Mutational analysis of a nanobody designed against a DUF4292 protein

The target was a DUF4292 domain-containing protein from Bacteroidota: MEKSFTFLFLLPFFLFACQPASSEKAANGEEPETAEANPAAKGFNAAESDERAISIADSVMQAMGGRKAWDNIRLLQWDFFGRRTLLWDKFTGDVRIEIPADSSVYIVNINTLSGMAREGGRVVENPDTLRARIQRANSIWINDSYWLAMPFKLKDSGVALKYLGKDTTQAGAPAYVLQLTFQEVGDTPENKYHVYVDAATYLVRQWAYFAKASDQEPAFVTPWDDYQQYGKILLSGNRGKRELANIKVLEKVPEGAFVSLGVLLSE

The starting binder was a 115-residue nanobody: EVQLVESGGGLVQTGDSLRLSCAASGSIISRFETAWFRQAPGKQRELVARVDTFGSTFYADFAKVRFTISRDTAKQTVYLQMSSLRPEDTAVYYCAVDIPGIPYWGQGTQVTVSS

This is the structural model for those sequences.
Amino acid sequence: MEKSFTFLFLLPFFLFACQPASSEKAANGEEPETAEANPAAKGFNAAESDERAISIADSVMQAMGGRKAWDNIRLLQWDFFGRRTLLWDKFTGDVRIEIPADSSVYIVNINTLSGMAREGGRVVENPDTLRARIQRANSIWINDSYWLAMPFKLKDSGVALKYLGKDTTQAGAPAYVLQLTFQEVGDTPENKYHVYVDAATYLVRQWAYFAKASDQEPAFVTPWDDYQQYGKILLSGNRGKRELANIKVLEKVPEGAFVSLGVLLSE
Amino acid sequence: EVQLVESGGGLVQTGDSLRLSCAASGSIISRFETAWFRQAPGKQRELVARVDTFGSTFYADFAKVRFTISRDTAKQTVYLQMSSLRPEDTAVYYCAVDIPGIPYWGQGTQVTVSS
């Protein structure tokens, strides 16, 4: 499988083993007296990360409901910007993506990169076309889940964290600013984020995306507002003019969700 | 800031060909999914064609035979070659680039196909 272009998406270090560190509770560089452990994934770049940035990331995890609560969430469903509906089974790696605009349904396992697809109302049967669509679906999941779950993924494989100091969000909130960069393969330009963590609550309130780390201006800046509780975690649906809508935490896999190419989630 | 500029639209006759171009700022064309959409008066914007980051294409049924999407990464340009144009192809055509989940749109270029 040729992968010369797949590394361009954010955080898709898709040549990776796919698991955050599931063992756990070992990485605790700066600990408040009662803080729950938040172990880093094996590929987290601690050597290139600031200890203060790591401590802030741990506080973000706690503010979001804690590492144990996040690890116990199995099924997440959301509408991404009015474009797609996703269902993600965090325990198996199965993902369903429905895209009404082109009558597409994808079912992919993000660990095995296998699955099935319907596109333009027709089942994709050609093996080469299916492989391309599964790669695309995996890239969509990487992007769309990061827009939902980035605060839980600050110590994932490939991430390096720098503390940039204190600043003010566009909405006027005092914040600690983290820089997220990612390990690159070869000379591919890497992207970066500036993440604004509310100084009072440790909830992420804003981020800025830079398509190349060398860019002086971000490609976009959005708020992270309207945090709501889902099970034992908080999730933000508001990105300013855009939203992650109809967010659900489910306990059971909906019937047919990972085996049927009929529309099931977006009606 | 990402900017997309479409060109190449105009008034043509049924059966004519037309090539639309979309020039992108920065080095984004091969790095992100790009697409052409169109919107006829009173109708919703609809996908015409896309090319993903792996170079794989998809075409709406009305476009499959008559239209071709392509990219020139050296020029940071996306093209839509349209052949055998019909009056029902009359629309504003928009270039779009998906920069981590946010679609950026050009201003659009009008294509009018007379009978």

The site combined charged and aromatic surfaces. The binder's CDR2, with E33 of CDR1, faced target R133 and R136 on a helix and the nearby acids D102 and E119. CDR3 lay against target W147, Y209 and F220, beside R83. Residues are numbered sequentially along each chain, not by an antibody scheme. All structures and binding outcomes came from a predictive model rather than from experiment. Each variant was made from, and compared with, the current lead, initially the starting binder.

1. T53R changed a CDR2 threonine that rested against target F9. Predicted binding was stronger, and the variant became the current lead. The arginine only grazed target S139, so its contacts did not explain the gain.

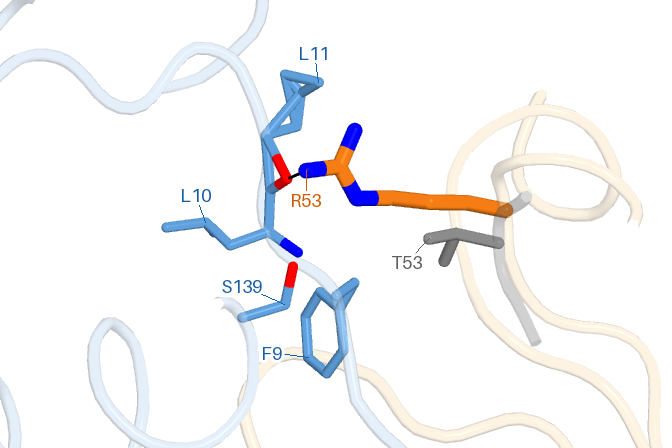
T53R near target F9, L10, L11 and S139, with the old side chain gray, the new one orange and target residues blue. Here and below, any dashes link polar atoms that lie close in one sampled model; the discussion ignores those that don't recur across predictions.

2. F58E placed an acid in CDR2 where a phenyl ring had lain against target E119. The mutation was expected to hurt binding severely and was dropped. No reliable pose emerged, but lost ring packing and repulsion from that glutamate were plausible causes.

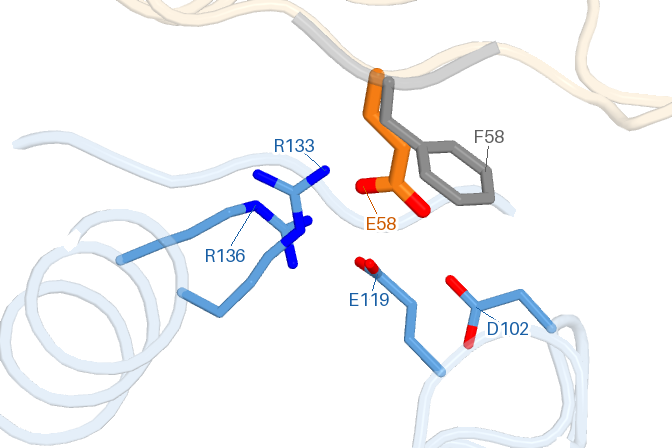
F58E laid onto the earlier pose, with target D102, E119, R133 and R136.

3. F58P+Y104S replaced the same ring beside target E119, along with a CDR3 tyrosine that hydrogen-bonded to the backbone of target A219. Predicted binding was much weaker, and neither mutation was kept. The binder shifted: P58 met target R133, T57 lost its backbone bond to that arginine, and S104 found no steady partner. Either mutation could have been responsible.

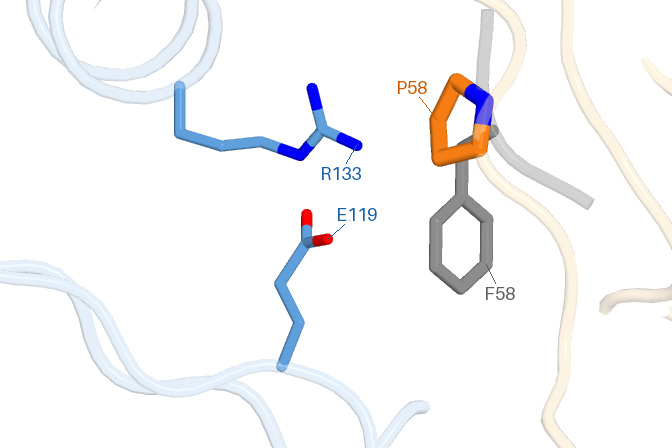
F58P with target E119 and R133.

4. R50K shortened a CDR2 residue that formed salt bridges with target D102 and E119, lay against R136 and sat near the similarly charged R133. Although the charge was conserved, predicted binding fell sharply, and arginine stayed. Lysine retained the bridge to target D102 but not to E119, and binder S56 lost its hydrogen bond to target R133. Reach and bonding geometry apparently mattered more than charge alone.

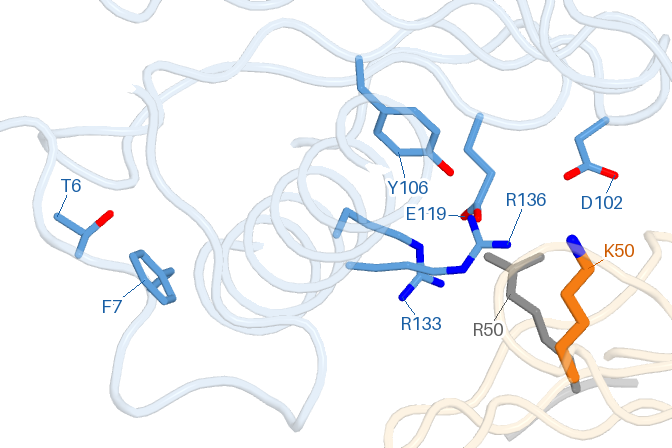
R50K with target D102, Y106, E119, R133 and R136.

5. P103Y replaced a CDR3 proline that only brushed target R83 and R242. Predicted binding was essentially unchanged, so the current lead stood. The tyrosine leaned on target R83 and hydrogen-bonded to it, a reminder that added contact need not bring a net benefit.

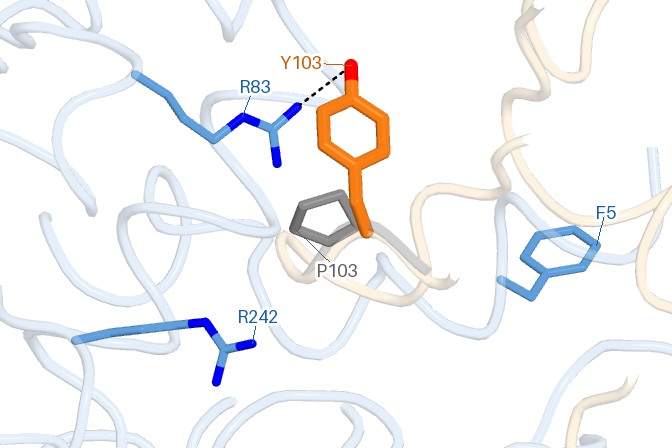
P103Y with target F5, R83 and R242.

6. E33V exchanged the CDR1 glutamate that paired with target R136 for a small hydrophobic residue. The variant was predicted to bind far more weakly and was discarded. Valine made no lasting contact, suggesting that the salt bridge was an important anchor on this basic helix.

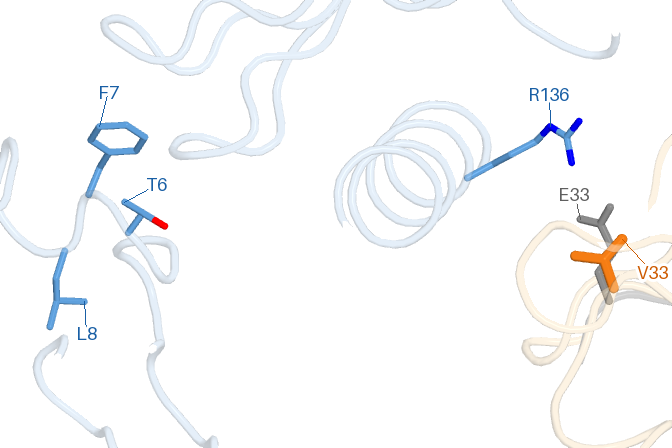
E33V with target T6, F7, L8 and R136.

7. R50N+V97W altered the arginine bridging target D102 and E119, and a CDR3 valine with no steady target contact. The pair was expected to hurt binding and was not retained. In a shifted pose, N50 merely skimmed target R136, W97 remained unengaged, and binder R31 and S56 lost hydrogen bonds. Asparagine was probably too short to reach the acids, although the bulky tryptophan may also have contributed.

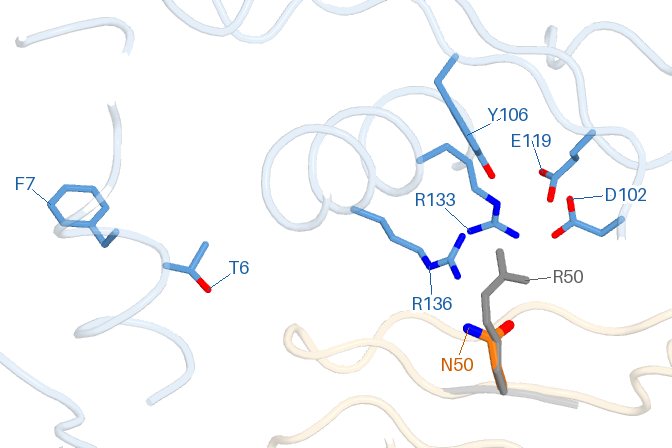
R50N with target D102, Y106, E119, R133 and R136.

8. S30G+P103E changed a CDR1 serine lacking a steady partner and the proline at the edge of target R83 and R242. Predicted binding strengthened, and both mutations entered the current lead. E103 formed a salt bridge with target R83, binder F54 gained contact with target S139, and G30 stayed unengaged. Charge pairing, which tyrosine could not offer, was the likeliest explanation, though it was not tested apart from S30G.

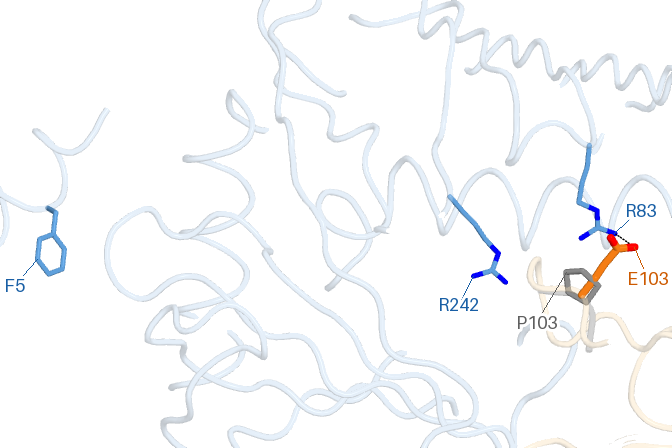
P103E with target F5, R83 and R242.

9. S27L+G101K replaced a CDR1 serine that grazed target K212 and a CDR3 glycine whose backbone hydrogen-bonded to target R83. Much weaker binding was predicted, leaving the current lead in place. L27 had no stable contact, while K101 kept the backbone bond and met target N143. The pose moved, however, and binder R31 and F32 lost contact with target A211. A long cationic side chain may have fitted poorly beside the target's R83.

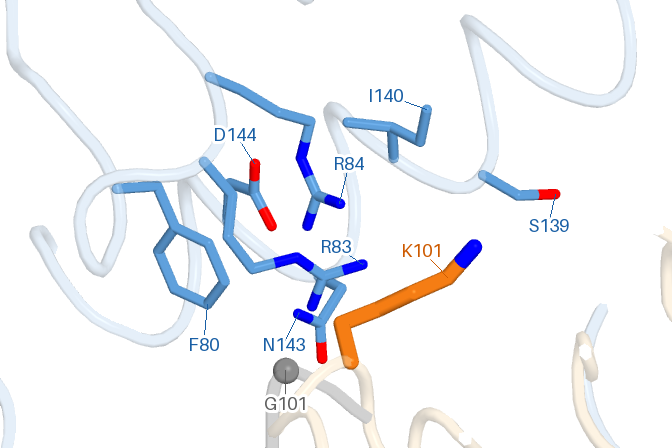
G101K with target F80, R83, R84, N143 and D144.

10. I28V trimmed a CDR1 residue that made no consistent contact with the target. It had little effect on predicted binding and was not adopted. Valine likewise stayed out of the interface, which probably explained the tolerance.

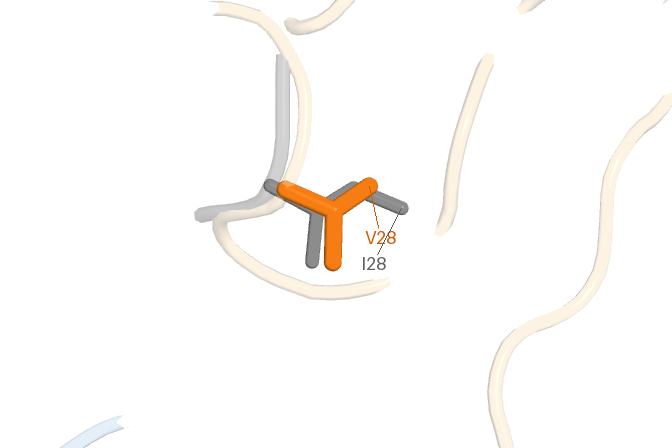
I28V, with no target residue close enough to be drawn.

11. G101D added an acidic side chain to the glycine bonded through its backbone to target R83. This was expected to hurt binding greatly, and glycine was retained. Aspartate kept that bond, touched target F80, formed a salt bridge with target R84 and hydrogen-bonded to target N143. It also approached the negative target D144, and binder P100 lost its backbone bond to target W147. Repulsion and a disturbed loop presumably outweighed the new contacts.

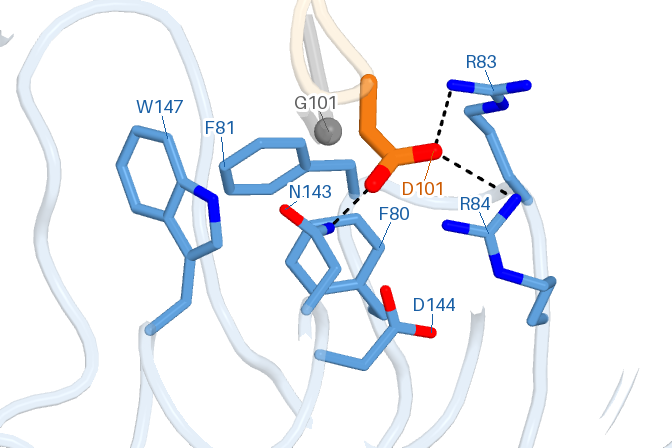
G101D with target F80, R83, R84, N143, D144 and W147.

12. G101P+I102L altered the glycine bonded to target R83 and its neighbor, which nestled against target W147, F220 and R242. Predicted binding dropped steeply, and the pair was set aside. The binder could not be placed with confidence. Proline restricts the backbone and lacks an amide hydrogen, which may have disrupted the loop, but the leucine's share was unknown.

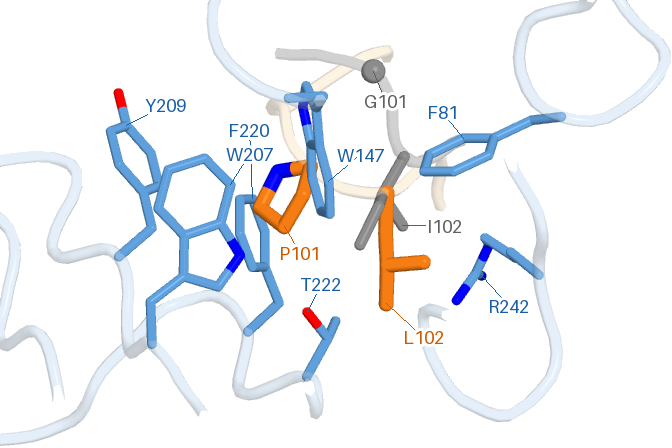
G101P+I102L laid onto the earlier pose, with target F81, W147, Y209, F220 and R242.

13. F32Q+G101K replaced a CDR1 ring resting on target A211 and, again, the glycine bonded to target R83. The current lead held, as the variant's predicted binding was far weaker. The binder repositioned, Q32 made no steady contact, and K101 left target R83 for Y193 and Y209. Binder I99 and P100 lost their respective links to target Y209 and W147. Lysine may have displaced the loop, although F32Q was not tested separately.

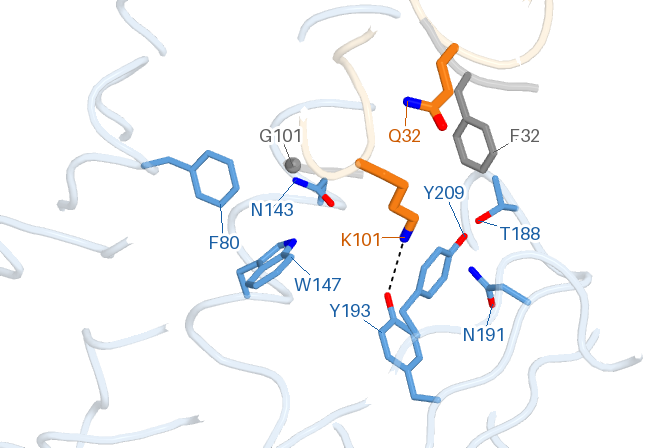
F32Q+G101K with target N143, W147, Y193 and Y209.

14. F54N substituted a small polar residue for the CDR2 ring covering target Q135 and S139. A large loss of binding was predicted, so phenylalanine stayed. Asparagine made only glancing contact with target Q135, suggesting that this stretch of helix, though polar, favored a broad packing surface.

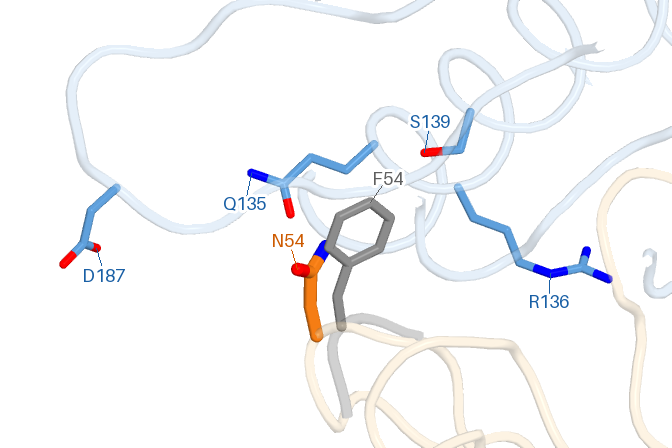
F54N with target Q135, R136, S139 and D187.

15. S56G+G101H removed the CDR2 hydroxyl bonded to target R133 and enlarged the glycine bonded to target R83. The combination was expected to hurt binding badly and went no further. No dependable pose was obtained. Crowding at binder position 101 would fit the earlier variants, but losing the serine could also have mattered.

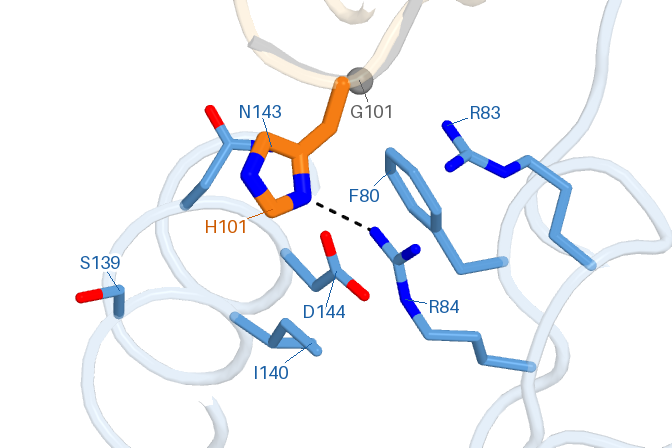
G101H with target F80, R83, R84, N143 and D144.

16. S27W+P100Q changed the serine that brushed target K212 and a CDR3 proline that lay against target Y209 and bonded through its backbone to target W147. The pair was expected to help binding and joined the current lead. W27 covered target A211 and K212. Q100 kept the proline's contacts while adding, on the target, a backbone bond to N143, a hydrogen bond to Y193 and packing against F220. Binder R31 and D98 gained links to target N191 and R84, respectively, whereas binder F32 and Y104 lost contacts. Fuller packing by either mutation could have explained the gain.

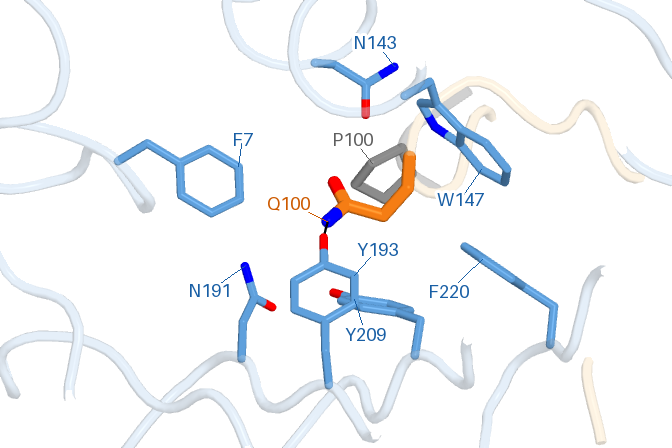
P100Q with target N143, W147, Y193, Y209 and F220.

17. R50Y+Q100I replaced the arginine paired with target D102 and E119, and the glutamine set among target N143, W147, Y193, Y209 and F220. Predicted binding stayed about level, and the current lead was kept. Y50 hydrogen-bonded to target E119 and R133 and lay against R136. I100 preserved the backbone bonds and traded the hydrogen bond to target Y193 for wider packing on the aromatic rings. Both seemed workable substitutes, though opposing effects could have canceled.

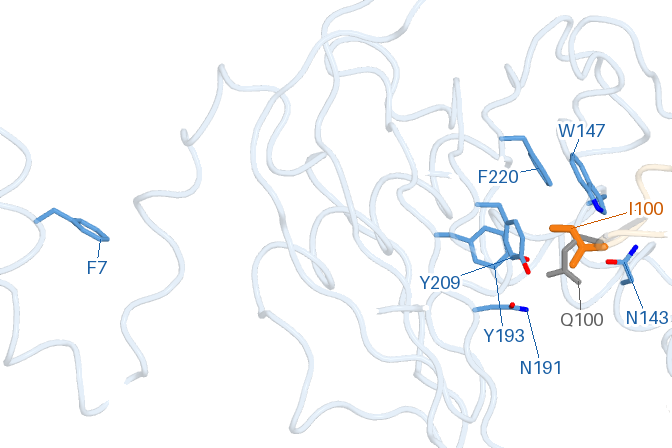
Q100I with target N143, W147, Y193, Y209 and F220.

The best design overall was variant 16, carrying S27W+S30G+T53R+P100Q+P103E, and its predicted binding was much stronger than that of the starting binder, with a confidently modeled interface.

Its sequence was: EVQLVESGGGLVQTGDSLRLSCAASGWIIGRFETAWFRQAPGKQRELVARVDRFGSTFYADFAKVRFTISRDTAKQTVYLQMSSLRPEDTAVYYCAVDIQGIEYWGQGTQVTVSS

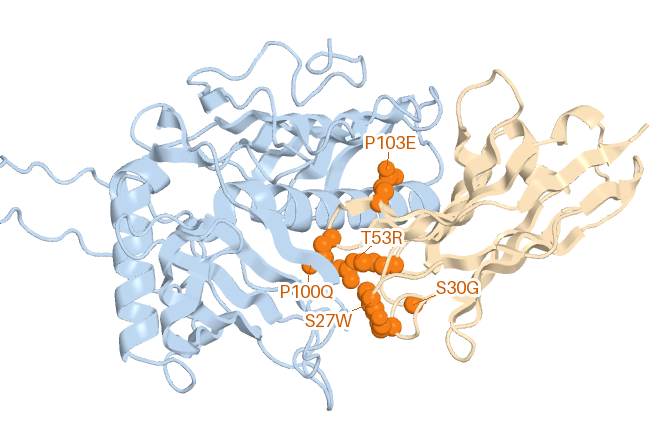
The final complex, with the target pale blue, the binder pale orange and side chains differing from the start as orange spheres.

Along the target's basic helix, the predictions favored an acid at binder position 33 to pair with target R136, and aromatic rings at binder positions 54 and 58. Position 50 appeared to need a side chain able to bond to target E119 while lying against R136, as arginine and tyrosine did. Arginine was preferred to threonine at binder position 53, for unclear reasons.

In CDR3, the favored arrangement placed the acids D98 and E103 against target R83, with I99, I102 and glutamine or isoleucine at 100 on the target's aromatic surface. Binder W27 and G30 also belonged to the best design, but, like Q100 and E103, were introduced only in pairs. The predictions argued against removing the acid at binder position 33, giving up the rings at 54 or 58, or putting lysine or asparagine at 50. Most consistently, they favored glycine at 101: every variant that replaced it, alone or with another mutation, was predicted to bind much more weakly.